Scientist: The target is a DUF7041 domain-containing protein from Pleocyemata: METPASYSTPFTLGRALSAAVTQVQLPPFSTIDTPTWFRQAEAQFRLKRVTNATTRADHVLSAIPDEIFPRISEWLECKGDDAIEYADLKAYLLQRFTPLPVA

The starting design is an 88-residue minibinder: SEKEIVELLIIKILRDLLILKNRVREGLPIYADEFMDLFEEALKRVKANPESLKIVKKIRKKGNKITMEDFRILKKIFKEVVKKFDKM

Co-folded model of the target and the binder:
């Protein structure tokens, strides 16, 4: 993975990936069209043979932009010591960022 | 600014703590060196208790043997970082 280190010396901030993150590269999480983002993510998971629900969750967490992450951190902290599973995370993000019909 | 740098570190550390939790619970490989670099940097920048830095360094040496008890200690130390950040 190539990551620019534009704001750090010796480049630690520009490469702030979790040591648990695998080689799958997802586009940044989208709040504009979250269902399409998940279709793209799941295509990548299939292509790279990522099947473990916890590993999929790790990739989603890694893809959430820093400016969006604080908006969901309360829900994530409510999990306490429990693992964050992909199905639960996906359902929460879809519910959180998919607008309800106005009518 | 120094506050903006620490704020970015906090976001990155929080994300990595959640991923570490998942890896520890599932017994999956832990590659924590970059996370620990960020954590130690944040502790230094907020002038955290020196004992907290020693504890983080001790847990870091465990590598793949980091336990859920270790995770809970890291989470407590992370809360110290956030508390000091709020005072900046």
């Amino acid at each position: 993975m190539e990551t620019p280190a534009s704001y750090s010396t010796p480049f630690t901030l520009g490469r702030a990936l979790s040591a648990a993150v695998t080689q799958v590269q997802l586009p940044p999480f989208s709040t504009i069209d979250t269902p399409t983002w998940f279709r793209q993510a799941e295509a990548q998971f299939r292509l790279k043979r990522v099947t473990n629900a916890t590993t999929r969750a790790d990739h989603v967490l890694s893809a959430i932009p820093d400016e969006i992450f604080p908006r969901i951190s309360e829900w994530l902290e409510c999990k306490g010591d429990d693992a964050i599973e992909y199905a639960d995370l996906k359902a929460y993000l879809l519910q959180r960022f998919t607008p309800l019909p106005v009518a | 600014s120094e506050k903006e740098i620490v704020e970015l570190l906090i976001i990155k550390i929080l994300r990595d703590l959640l991923i570490l939790k998942n890896r520890v619970r599932e017994g999956l490989p832990i590659y924590a060196d970059e996370f620990m670099d960020l954590f130690e940097e944040a502790l230094k920048r907020v002038k955290a208790n020196p004992e907290s830095l020693k504890i983080v360094k001790k847990i870091r040496k465990k590598g793949n043997k980091i336990t859920m008890e270790d995770f809970r200690i890291l989470k407590k130390i992370f809360k110290e970082v956030v508390k000091k950040f709020d005072k900046m």

Where do they meet?

Colleague: The binder's first helix lies across the target's helical residues T54, D58, L61, F69 and L76, reaching loops around D66 and G80 to I84. Its fourth helix meets target D81. All structures and binding effects here are computed estimates, untested by experiment. Each round edits the best design so far, the baseline, and is compared with it.

Scientist: Round 1 is R15->M. This arginine hydrogen-bonds to the target's backbone at L61 and I64, rests against L61 and F69, and forms a salt bridge with D66. What happens?

Colleague: The model makes the variant far less likely to bind and cannot place it reliably. Methionine offers neither positive charge nor hydrogen-bond donors, which probably explains the loss. The starting design remains the baseline.

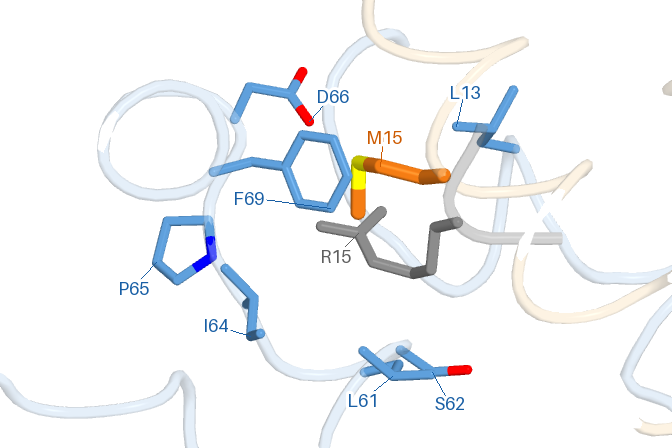
R15->M near target L61, I64, D66 and F69, with the old side chain gray, the new one orange and target residues blue. Here and below, any dashes link polar atoms that lie close in one sampled model; the text goes by what most predictions agree on, which may be fewer bonds.

Scientist: Round 2 is L18->V, in the first helix, where leucine touches target F69, L76 and I84.

Colleague: This one is more likely to bind, by the model, and becomes the baseline. Valine sits against target L61 and L76, while binder I11 loses target F69. A smaller nonpolar group may fit this hydrophobic patch more comfortably.

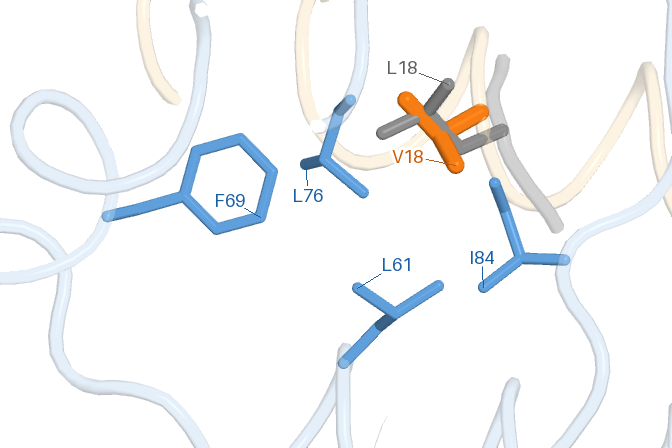
L18->V among target L61, F69, L76 and I84.

Scientist: Round 3 combines R25->L, E26->D and K65->S. In the first helix, R25 pairs with target D82 and touches A83, while E26 touches target T54 and A83, near the like-charged E85. Binder K65, in a loop, has no lasting target contact.

Colleague: Predicted binding becomes more likely, so all three enter the baseline. The pose moves, and binder I11 regains target F69. L25 keeps target A83, D26 hydrogen-bonds to target N52 and T54, and S65 stays clear. Those bonds and less repulsion from target E85 may outweigh the lost salt bridge, but no edit can be credited alone.

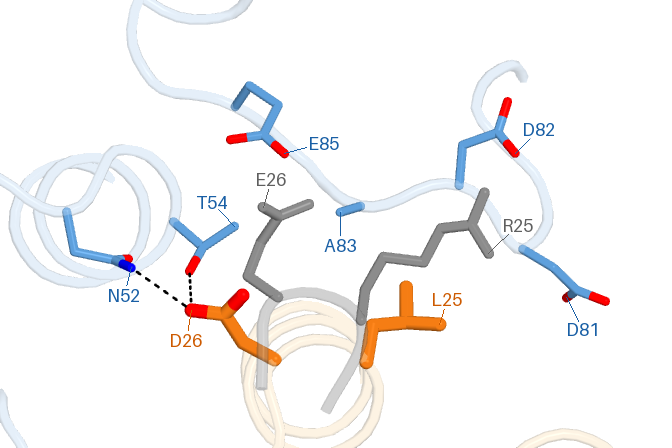
E26->D and R25->L beside target N52, T54, D82, A83 and E85.

Scientist: What about round 4, with I19->E, I30->S and L38->F? I19 lies against target D58 and L61. The other two, in a loop and the second helix, have no steady hold on the target.

Colleague: The model rates that far less likely to bind, and it is dropped. E19 hydrogen-bonds to target S62, but the binder shifts: its L8 and K12 lose target D66, and its I11 loses F69. An acid beside target D58 could be repelled, though the other edits might disturb the binder's fold.

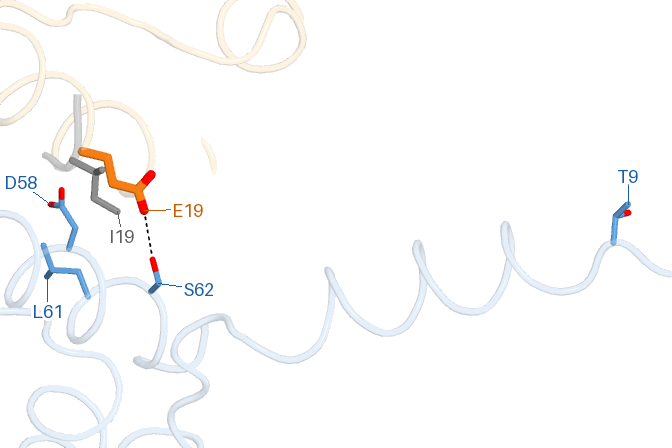
I19->E near target D58, L61 and S62.

Scientist: Round 5 is M68->S, in the fourth helix. The methionine leans on target D81.

Colleague: Binding is less likely, by the model, so M68 stays. Serine makes no stable contact, and in the altered pose binder R72 no longer nestles against target D81. New contacts form with target L13 and T55, apparently without compensating. Methionine's length may help support this edge of the interface.

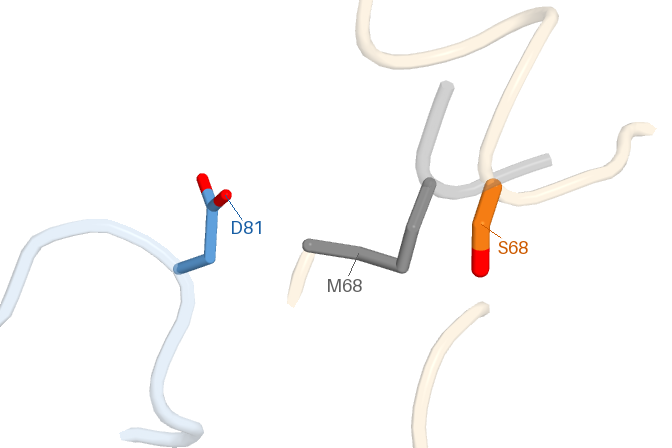
M68->S next to target D81.

Scientist: Round 6 is N22->K. This first-helix asparagine touches target T54 and I84, and hydrogen-bonds to the D58 side chain and I84 backbone.

Colleague: The predicted chance of binding falls steeply, with no trustworthy pose, so N22 is kept. Lysine might seem suited to target D58, but it probably cannot reproduce the way a short amide bridges that helix and the I84 loop.

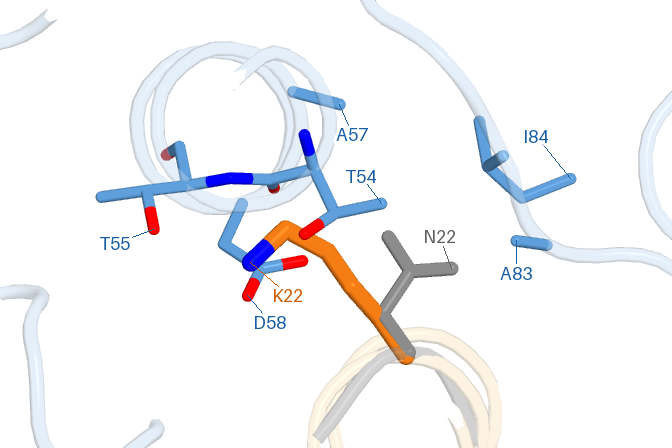
N22->K near target T54, D58 and I84, with the variant laid onto the earlier design's pose.

Scientist: And D16->H in round 7? That aspartate is in the first helix but makes no consistent target contact.

Colleague: It is about as likely to bind, by the model, and the baseline stands. Histidine finds no regular partner either, suggesting this position lies outside the working interface.

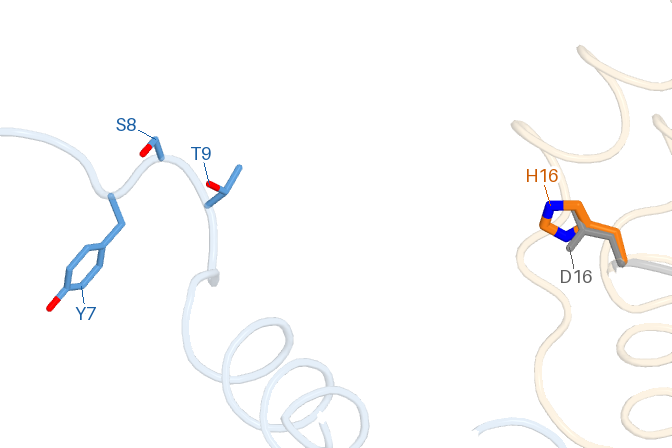
D16->H with target Y7, S8 and T9.

Scientist: Round 8 brings L14->F, N22->F and L25->F. The leucines touch target F69 and A83 respectively, and N22 bridges target D58 and I84.

Colleague: By the model, the result is much less likely to bind, and it is set aside. No dependable pose emerges. Phenylalanine cannot make N22's hydrogen bonds, and the rings may crowd the interface, but their separate effects are unknown.

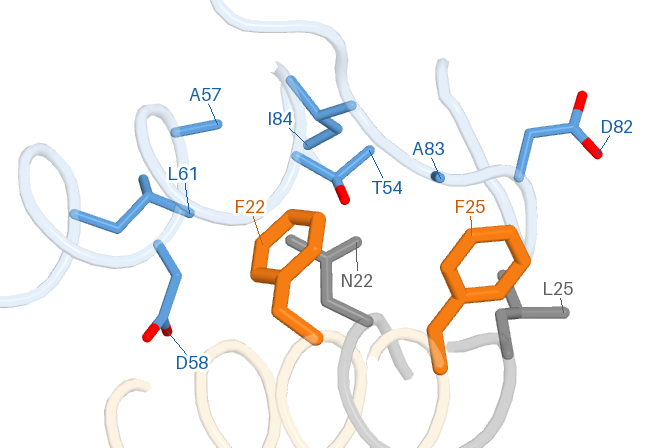
N22->F and L25->F near target T54, D58, A83 and I84.

Scientist: Round 9 has L8->R, V18->W and D26->H, all in the first helix. L8 touches target D66, V18 meets target L61 and L76, and D26 bonds to target N52 and T54.

Colleague: The model finds binding far less likely, so none is kept. The binder repositions, leaving R8 without a steady partner. W18 touches target L76, E77 and I84, and H26 retains target T54 but not N52. Tryptophan may be too bulky where valine suits, although it is not tested alone.

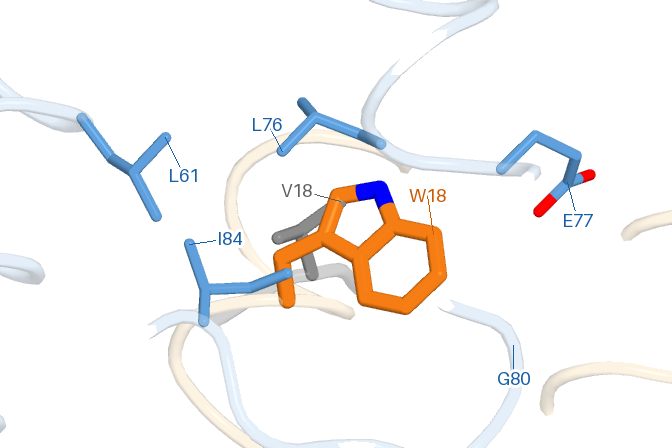
V18->W among target L61, L76, E77 and I84.

Scientist: Round 10 is D16->E, again replacing the aspartate that has no regular target partner.

Colleague: The predicted likelihood of binding is essentially unchanged, as is the baseline. Binder K12 settles against target D66, but the longer acid itself still engages nothing consistently.

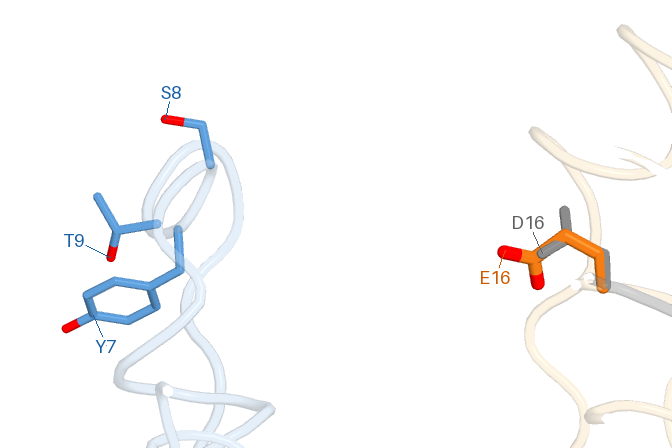
D16->E with target Y7, S8 and T9.

Scientist: In round 11, L14->I changes a leucine that rests on target F69. How does that fare?

Colleague: It is less likely to bind in the model, so leucine stays. Isoleucine still touches target F69, and binder V18 gains target I84 as the pose adjusts. The contacts don't explain the decline; branching nearer the backbone may suit this helix less well.

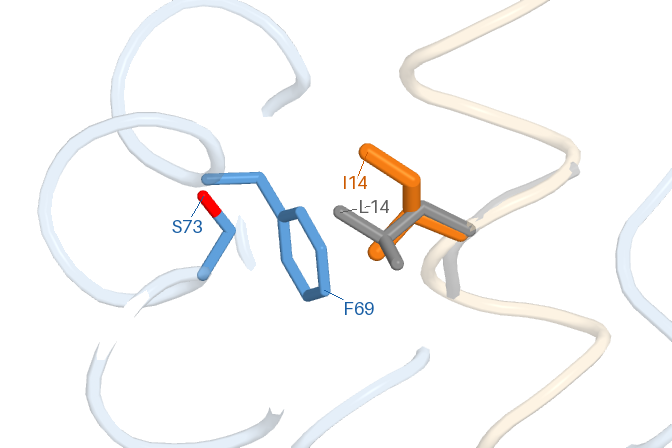
L14->I beside target F69 and S73, with the old binder laid onto the new pose.

Scientist: Round 12 is R15->K. The arginine binds the target's L61 and I64 backbone, D66 and F69.

Colleague: The model judges it far less likely to bind, and R15 remains. Lysine keeps target I64, D66 and F69 but loses L61, while binder L8 and I11 lose their contacts with target D66 and F69 respectively. Charge alone seems insufficient: arginine's broad guanidinium group can reach several acceptors at once.

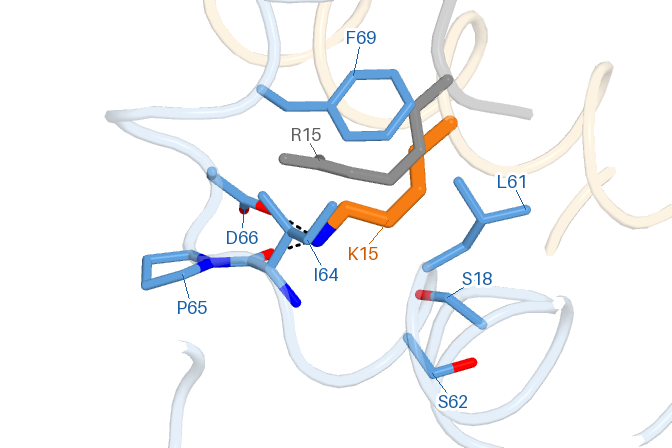
R15->K near target L61, I64, D66 and F69.

Scientist: Round 13 joins K21->Q, N22->Y and E34->N. First-helix K21 hydrogen-bonds to the target's G80 and D82 backbone and touches D81. N22 links target D58 and I84, and second-helix E34 has no lasting target contact.

Colleague: Together they leave the design much less likely to bind, by the model, and are discarded. Its placement is uncertain. Losing N22 could be enough, given round 6, so this says little about K21 or E34.

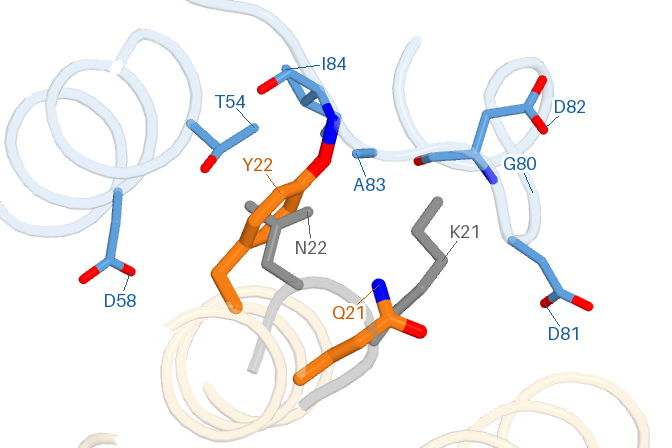
N22->Y and K21->Q near target D58, G80, D81, D82 and I84.

Scientist: Round 14 is R15->F, R23->A and Y31->D. R15 holds the target's L61 to F69 stretch, first-helix R23 forms a salt bridge with target D58, and loop residue Y31 makes no steady target contact.

Colleague: Modelled binding is far less likely, with no convincing pose, and the baseline holds. Removing both arginines and adding an acid plausibly suits this acidic site poorly, though losing R15 might account for it alone.

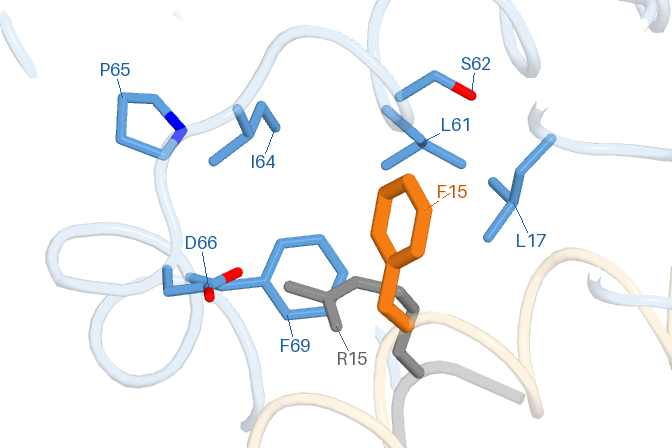
R15->F near target L61, I64, D66 and F69.

Scientist: Round 15 is L28->D, in the loop after the first helix. The leucine only grazes target T55.

Colleague: The model makes this more likely to bind, and it becomes the baseline. D28 has no stable target contact. The pose shifts so that binder R23 hydrogen-bonds to target T54, while binder D26 loses its bond to N52 and its packing against T54. The benefit may be indirect; these contacts don't clearly explain it.

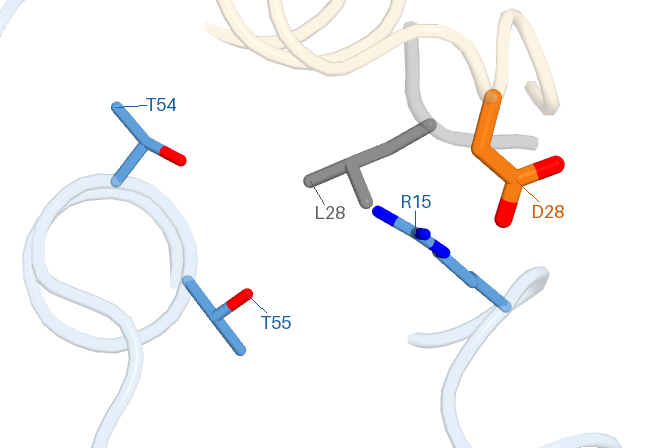
L28->D near target R15, T54 and T55.

Scientist: Round 16 is D16->L, at the aspartate without a lasting target contact.

Colleague: Binding is neither more nor less likely, by the model, so D16 stays. Leucine finds no steady contact, fitting the tolerance seen with histidine and glutamate.

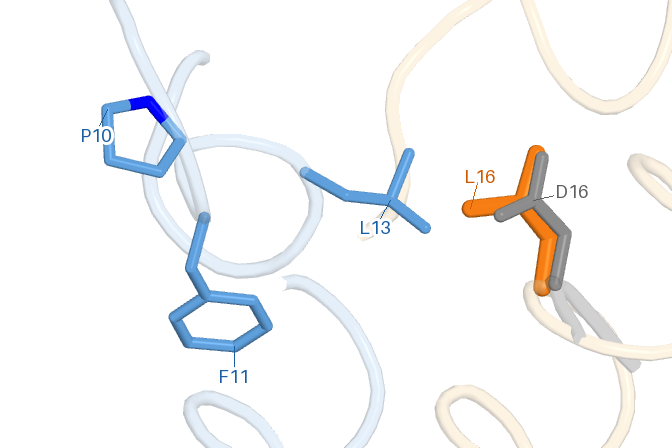
D16->L with target P10, F11 and L13.

Scientist: Round 17 is N22->L, at the asparagine that touches target T54 and bonds to D58 and I84.

Colleague: The model considers it far less likely to bind and gives no reliable arrangement, so it is not adopted. Leucine is close in size but cannot hydrogen-bond through its side chain, which suggests that the amide itself matters.

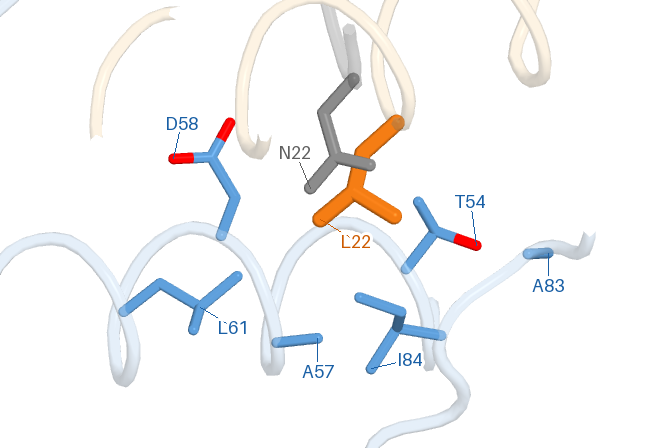
N22->L near target T54, D58 and I84.

Scientist: Round 18 is I5->V, early in the first helix, where isoleucine has no regular contact with the target.

Colleague: The design is roughly as likely to bind as before, by the model, and I5 is retained. Valine also stays off the interface, so the lost methyl group probably matters little.

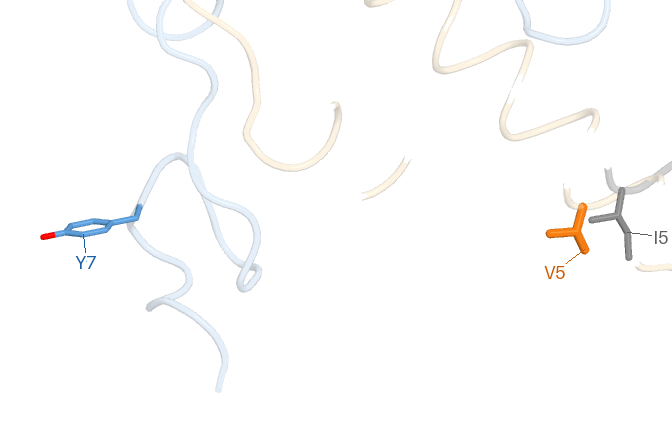
I5->V with target Y7.

Scientist: Which design is best overall?

Colleague: The one from round 15, carrying L18->V, R25->L, E26->D, K65->S and L28->D. The model makes it far more likely to bind than the start and is confident of its interface.

Its sequence is: SEKEIVELLIIKILRDLVILKNRVLDGDPIYADEFMDLFEEALKRVKANPESLKIVKKIRKKGNSITMEDFRILKKIFKEVVKKFDKM

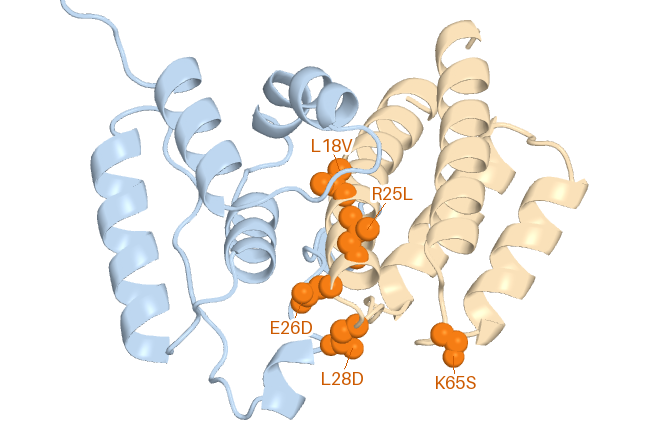
The final complex, with the target pale blue, the binder pale orange and side chains that differ from the start as orange spheres.

Scientist: So what does this target want from a binder?

Colleague: The predictions favor a helix with two precise polar anchors: arginine at binder position 15, for target D66 and the L61 and I64 backbone, and asparagine at 22, bridging target D58 and I84. Between and around them, they favor modest nonpolar side chains: leucine at 14 against target F69 and valine at 18 against L76, accompanied by binder I11 and I19.

Methionine at 68 is preferred over serine beside target D81. Binder K12, K21, R23, R72 and K75 complement the acidic surface, though none is tested alone. Positions 5 and 16 tolerate the edits tried, and aspartate is favored over leucine at 28.

The predictions argue against replacing either anchor, even with a residue of similar charge or size. More tentatively, since those edits come in groups, they discourage aromatic bulk at 14 or 18 and an acid at 19, next to target D58.